# Fitting a minibinder to a TIGR04141 family protein

The starting design is a 90-residue helical minibinder that lays its first helix across a largely helical surface of its target, a TIGR04141 family sporadically distributed protein from Gammaproteobacteria.

Target sequence: MGRINSSLANIGVSELQFPGVYVWQEGEKAKIEAEGDYNIRASQMHGYHLLDKRLIKSNKSTSSVELCDLLSTEKQFIHVKHRKGGSAGLSHLFAQGSVAAEILLGDREFRKSARKVLGTFSNVAREIIPLDNFRSAEYEVVFLILGDDAASVKSNLPFFSKVNLVRAYDSLSQRGYSVKISAAAKVERP

Starting binder sequence: DESLEDELYFILSFAFDIYKRGRYLSSDKFLNGGAKSASSKILALYDELNEALDEVDEDDPEAQLEIAKKYASKMSFDFDRYLRAKRRDQ

In silico complex, binder last:
Amino acid sequence: MGRINSSLANIGVSELQFPGVYVWQEGEKAKIEAEGDYNIRASQMHGYHLLDKRLIKSNKSTSSVELCDLLSTEKQFIHVKHRKGGSAGLSHLFAQGSVAAEILLGDREFRKSARKVLGTFSNVAREIIPLDNFRSAEYEVVFLILGDDAASVKSNLPFFSKVNLVRAYDSLSQRGYSVKISAAAKVERP
Amino acid sequence: DESLEDELYFILSFAFDIYKRGRYLSSDKFLNGGAKSASSKILALYDELNEALDEVDEDDPEAQLEIAKKYASKMSFDFDRYLRAKRRDQ
Repeated sequence: MGRINSSLANIGVSELQFPGVYVWQEGEKAKIEAEGDYNIRASQMHGYHLLDKRLIKSNKSTSSVELCDLLSTEKQFIHVKHRKGGSAGLSHLFAQGSVAAEILLGDREFRKSARKVLGTFSNVAREIIPLDNFRSAEYEVVFLILGDDAASVKSNLPFFSKVNLVRAYDSLSQRGYSVKISAAAKVERP
Repeated sequence: DESLEDELYFILSFAFDIYKRGRYLSSDKFLNGGAKSASSKILALYDELNEALDEVDEDDPEAQLEIAKKYASKMSFDFDRYLRAKRRDQ
């Protein structure tokens, strides 16, 4: 058994229940729900805070990135990507999730700005991320792949995407984060 | 072959580490123009790597390795450019 399969075994599949990604037909064209539409719908159905396309900015921080697509009240940073985006999309997913969590851990001004953005949802949301005494062990990074099946999402990755996931896992776990992967199966739009 | 898979693993993980640094660096609002240019090229090269690997037969690890070596070398060159540009700014 190769090195990659041994390392993949350490990366759990999330037990979170994500809604399926909608598919439908328009004439002969098969259609699938866009990532942005999925993120909005998931945030409404499960009470996740929608952070998609919300760049965290500060005049004092050297870093300007998206924190995640969806943030749960259970301290889960959920990063979402369509499987159909291929290997480049998956690489984007794994790198972005890793970079955002690393910056959040190491940059107090970034946490201050993230708290300001979360505060637009509620005071409770703001406190998901404390300004001081941030403890990475309390948080989980979740990579959610749209259009795949959770039971086989790891085995369905191309070899180089498996490498990237393992590298992201190693980097994040070394910094104290829990890391999970998951998938949202295709479901027919009502 | 495990030897070939191990070599692929190391080269691809090296490329990913550089790519991750490129993404981190591209988020830096105060990055000078030379370093920003280098980080942009790293990101573009990595996208090309992923596309090239998607076009190669999964049962042809020698072709995969040849592609991985090519792009890792180019990305390493641009990462070195970044380091030189950053030192000039300091």

Along that helix, binder Leu8, Tyr9 and Leu12 cover the target's hydrophobic patch of Phe159, Phe160 and Val163, while binder Phe16, Tyr19 and Lys20 surround target Ala95. The following loop meets the target loop around Thr62, and the second helix lies beside target Ser87 and Ser91.

Every structure here, like every gain, loss or tie, is computed rather than measured. Each round is compared with the reference, the best design so far.

## Round 1: S27T

Does S27T make this a better binder? No, it is predicted to be about the same. At the end of the first helix, binder Ser27 shares a backbone hydrogen bond with target Ser64. Threonine only grazes target Ser63 to Val65, while binder Glu5 gains a hydrogen bond to the backbone of target Arg3, perhaps compensating.

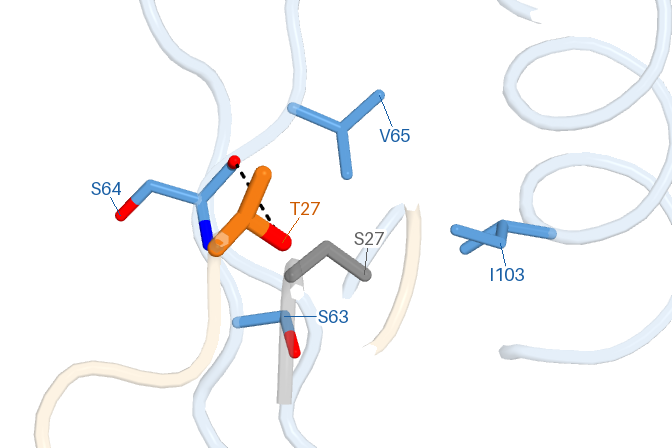
S27T, with the old side chain gray, the new one orange, and target Ser63, Ser64, Val65 and Ile103 blue. Throughout, dashed lines are the polar contacts of just the one model drawn; the text goes by what most predictions agree on, which may be fewer bonds.

## Round 2: D17I and S27G

Do D17I and S27G improve complementarity with the target? No, predicted binding is essentially unchanged. In the binder's first helix, Ile17 gives up aspartate's salt bridge to target Arg167, and Gly27 loses the bond to target Ser64. Neither interaction appears essential here.

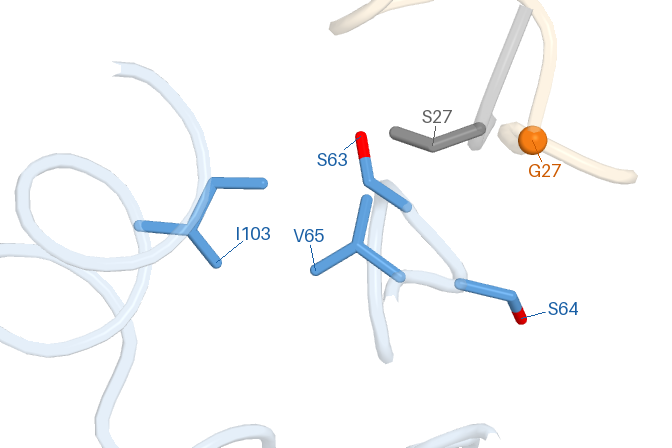
S27G beside target Ser63, Ser64, Val65 and Ile103.

## Round 3: R23K

Is the R23K variant likely to gain or lose affinity? Neither: predicted affinity holds. Binder Arg23, in the first helix, hydrogen-bonds to target Gln96. Lysine stays against Gln96 but bonds to target His92, apparently an even trade between long, positive side chains.

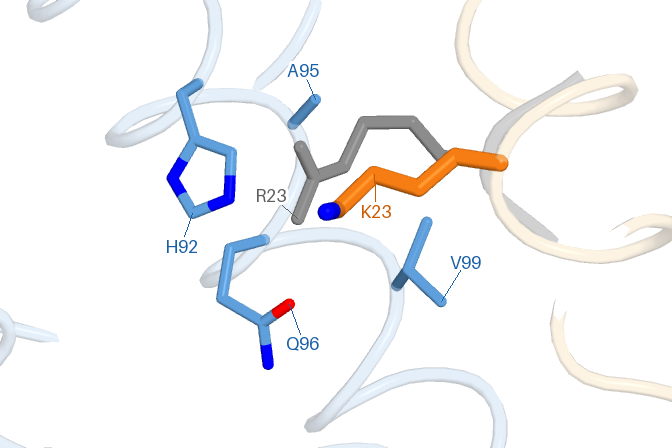
R23K among target His92, Ala95, Gln96 and Val99.

## Round 4: K29D

Does K29D make a better binder? Yes, it is predicted to, and this variant replaces the starting design as the reference. Binder Lys29, in the loop, hydrogen-bonds to the target backbone at Ser58, Ser61 and Thr62, whereas aspartate only brushes Thr62. Far away, binder Glu5 shifts from target Phe159 to Gly2 and Arg3. The binder may settle differently, but the local contacts do not explain the gain.

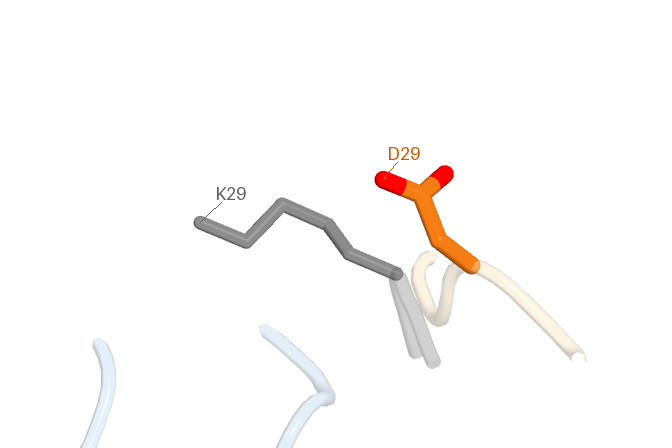
K29D, with the old binder laid onto the new pose and no target residue near enough to draw.

## Round 5: L12K

Does L12K improve the fit at the interface? No, predicted binding worsens greatly. Binder Leu12, in the first helix, nestles against target Phe159, Phe160 and Val163. With lysine, no reliable placement emerges, plausibly because burying a charge among these nonpolar groups is costly.

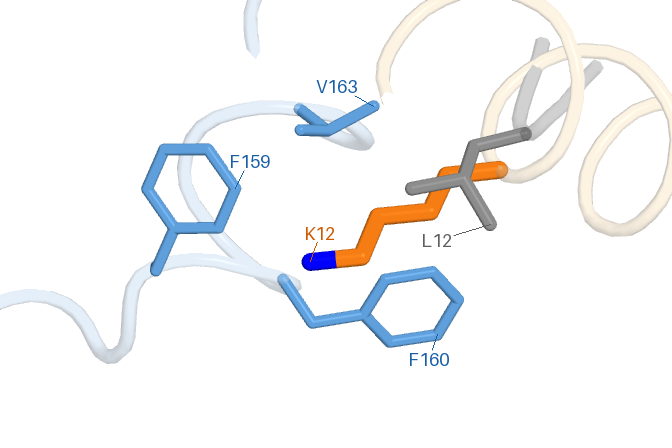
L12K facing target Phe159, Phe160 and Val163.

## Round 6: D6E

Is D6E likely to raise or lower affinity? Probably neither, as computed. Binder Asp6, early in the first helix, forms a salt bridge with target Arg3 in the reference. Glutamate keeps it, suggesting that this charge pair tolerates the extra length.

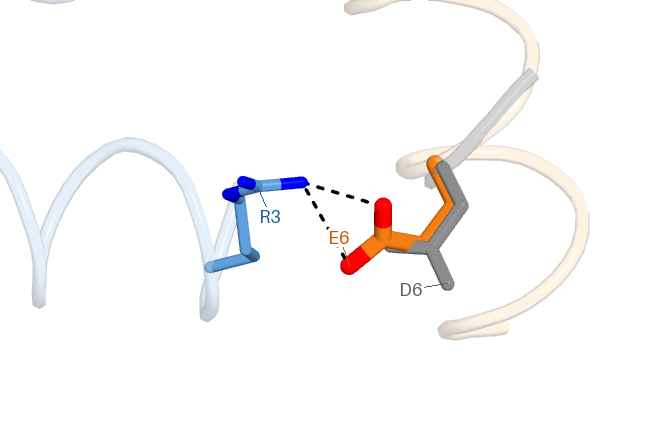
D6E next to target Arg3.

## Round 7: D28H

Does D28H make this a better binder? No, the prediction is a worse one. Binder Asp28, in the loop, hydrogen-bonds to target Thr62. Histidine instead bonds to target Ser61 and Asp107 and touches Ile103, while binder Glu5 loses target Gly2 and Arg3. The contacts give no clear cause, and new hydrogen bonds evidently do not guarantee a gain.

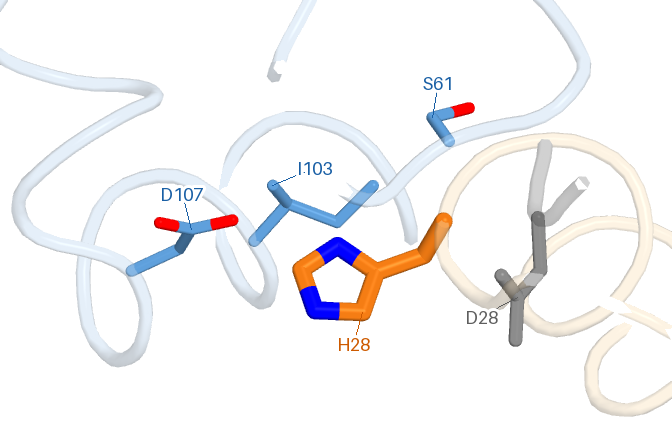
D28H near target Ser61, Ile103 and Asp107, with the old binder laid onto the new pose.

## Round 8: S27T and Y46L

Do S27T and Y46L improve complementarity? No, modelled binding falls sharply. Binder Tyr46, in the second helix, touches target Ser91 and Phe160 and hydrogen-bonds to Asn164; leucine retains only Phe160. Binder Thr27 has no lasting target contact, and binder Glu58 loses target Phe159. Since S27T alone is neutral in the starting design, suspicion falls on the missing ring, though Y46L is not tested separately.

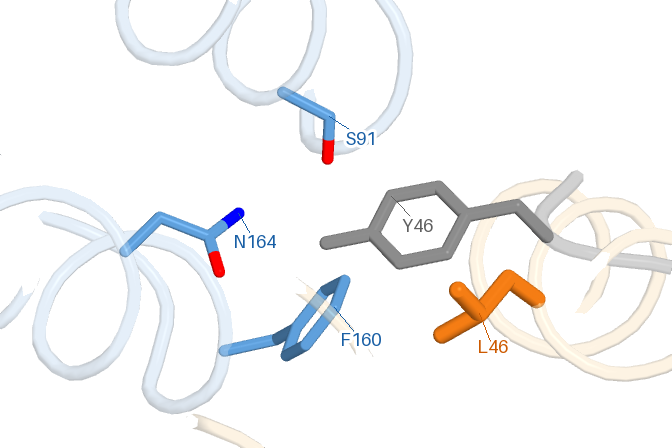
Y46L beside target Ser91, Phe160 and Asn164.

## Round 9: Y46F

Is the Y46F variant likely to gain or lose affinity? Its affinity is expected to hold. Binder Phe46 lacks the hydroxyl that bonds to target Asn164 but still rests against target Ser91 and Phe160. The aromatic ring therefore seems to matter more than the hydrogen bond.

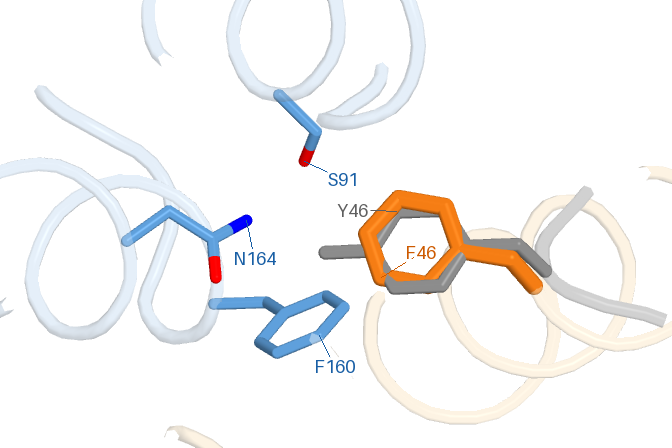
Y46F beside target Ser91, Phe160 and Asn164.

## Round 10: K20D

Does K20D make a better binder? No, it is predicted to make a far worse one. Binder Lys20 stretches from the first helix along target Ala95, Ser98 and Val99 to a salt bridge with Glu102. Aspartate keeps no stable contact. It is probably too short, and its charge may repel Glu102.

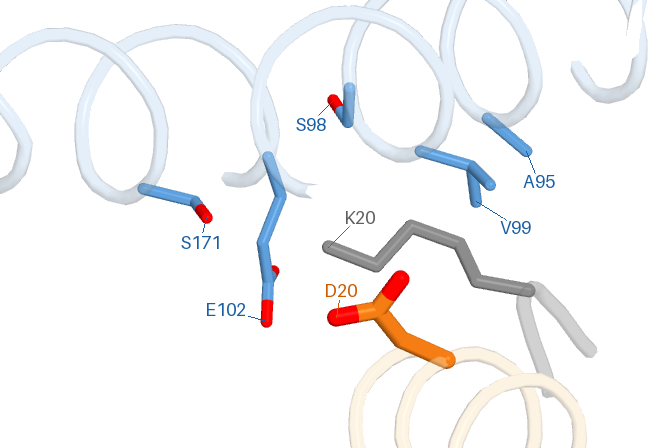
K20D with target Ala95, Ser98, Val99 and Glu102.

## Round 11: D28T

Does D28T improve the fit to the target? No, computed binding stays about level. Binder Thr28 trades aspartate's hydrogen bond with target Thr62 for contact with target Ile103. Binder Glu5 loses the same contacts as with D28H, so neither that loss nor the missing Thr62 bond is enough to explain histidine's result.

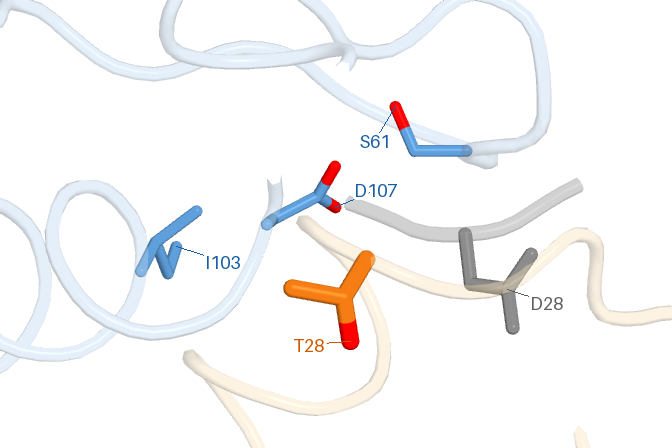
D28T near target Ser61, Ile103 and Asp107, with the old binder laid onto the new pose.

## Round 12: E58I

Is E58I likely to raise or lower affinity? Neither, according to the prediction. Binder Glu58, in the loop after the second helix, lies against target Phe159 and hydrogen-bonds to its backbone. Isoleucine keeps only the packing, so the bond seems dispensable or offset by nonpolar contact.

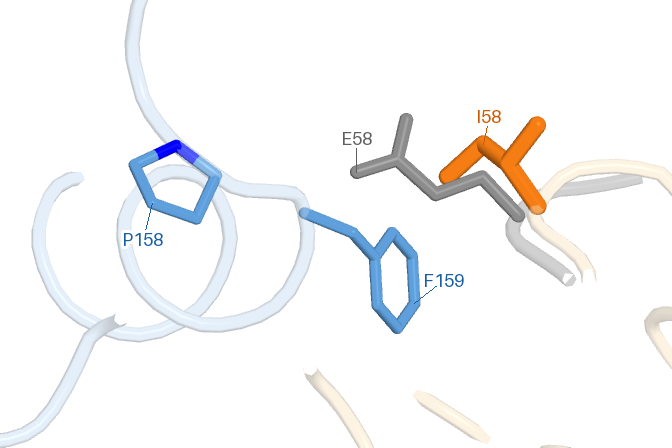
E58I by target Pro158 and Phe159.

## Round 13: D17Y and D54Y

Do D17Y and D54Y make this a better binder? No, a much worse one is predicted. Binder Tyr17 loses the salt bridge to target Arg167. In the second helix, binder Asp54 hydrogen-bonds to the backbone and side chain of target Ser87, which tyrosine only skims. Round 2 tolerates losing that salt bridge, so the Ser87 bonds or the bulk of either ring may be responsible.

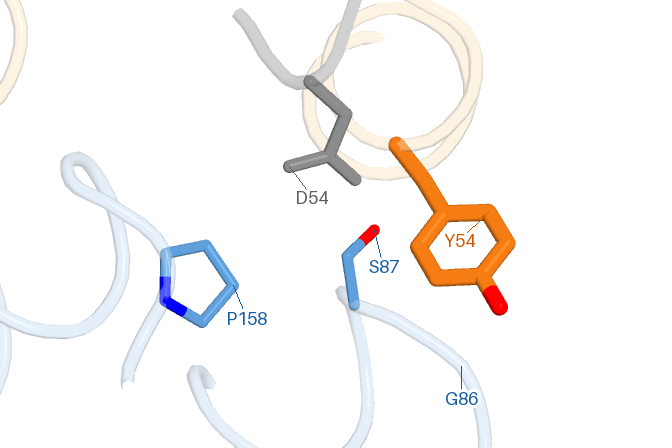
D54Y near target Gly86, Ser87 and Pro158.

## Round 14: Y9V and R23L

Do Y9V and R23L improve complementarity? No, predicted binding is about the same. Binder Tyr9, in the first helix, touches target Ile4, Val163, Val166 and Arg167 and hydrogen-bonds to Asp170; valine keeps only Val163. Binder Arg23 hardly reaches the target in this reference, whereas leucine meets target Ala95. A loss and a gain may cancel, or both may matter little.

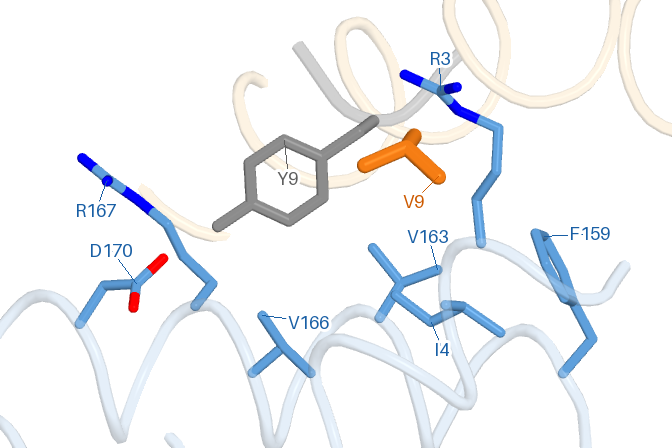
Y9V among target Ile4, Val163, Val166, Arg167 and Asp170.

## Round 15: K20Y

Is the K20Y variant likely to gain or lose affinity? It is predicted to lose affinity. Binder Tyr20 still lies along target Ser98 and Val99, but a hydrogen bond replaces the salt bridge to target Glu102. Keeping the reach without the positive charge may explain a milder loss than with aspartate.

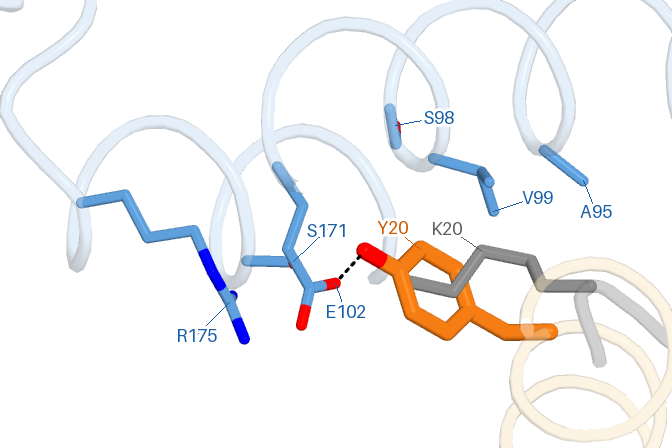
K20Y with target Ala95, Ser98, Val99 and Glu102.

## Round 16: R23V and S27T

Do R23V and S27T make a better binder? Yes, they are predicted to, and both join K29D in the reference. Binder Val23 sits against target His92, which arginine only grazes. Binder Thr27 keeps serine's hydrogen bond to the backbone of target Ser64 and adds packing there. These compact, branched side chains may seat the helix end more snugly, but neither is tested alone on this reference, so the credit belongs to the pair.

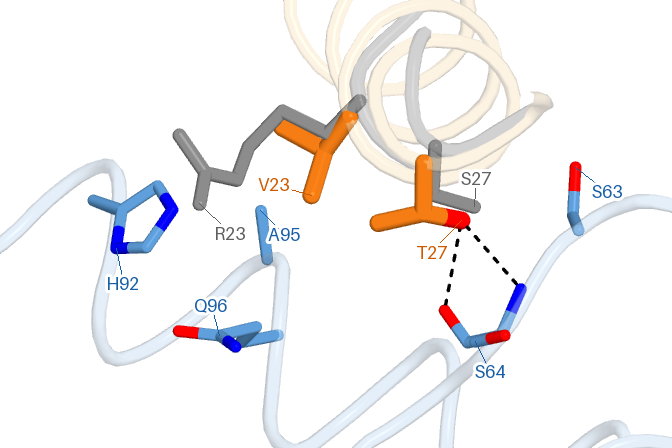
R23V and S27T with target Ser63, Ser64, His92, Ala95 and Gln96.

## What this target wants from a binder

The best design overall carries R23V, S27T and K29D. It is predicted to bind better than the start, with a confidently modelled interface.

Final binder sequence: DESLEDELYFILSFAFDIYKRGVYLSTDDFLNGGAKSASSKILALYDELNEALDEVDEDDPEAQLEIAKKYASKMSFDFDRYLRAKRRDQ

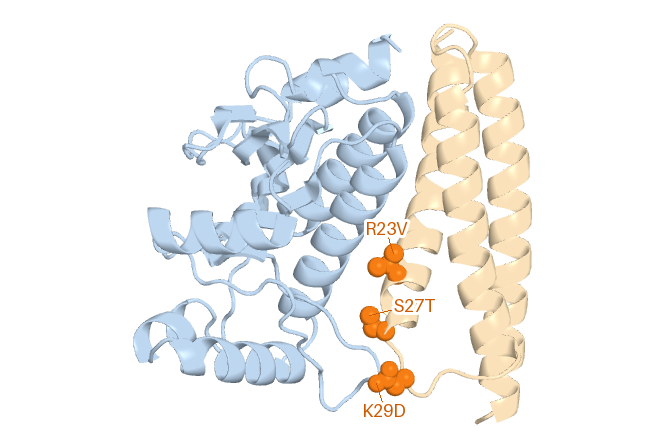
The final complex, with the target pale blue, the binder pale orange and the side chains changed by R23V, S27T and K29D as orange spheres.

The predictions favor a hydrophobic side chain at binder position 12 for the patch around target Phe160, a long positive one at binder position 20 for target Glu102, and probably an aromatic ring at binder position 46. Binder Phe16 and Tyr19 are also central, though untested. Binder Asp54 seems worth keeping for its bonds to target Ser87.

Around the end of the binder's first helix, the predictions favor Val23 together with Thr27, and Asp29 over lysine. Binder positions 6 and 58 tolerate the replacements tried. The binder changes to avoid are lysine at 12, aspartate or tyrosine at 20, histidine at 28, Leu46 combined with Thr27, and paired tyrosines at 17 and 54.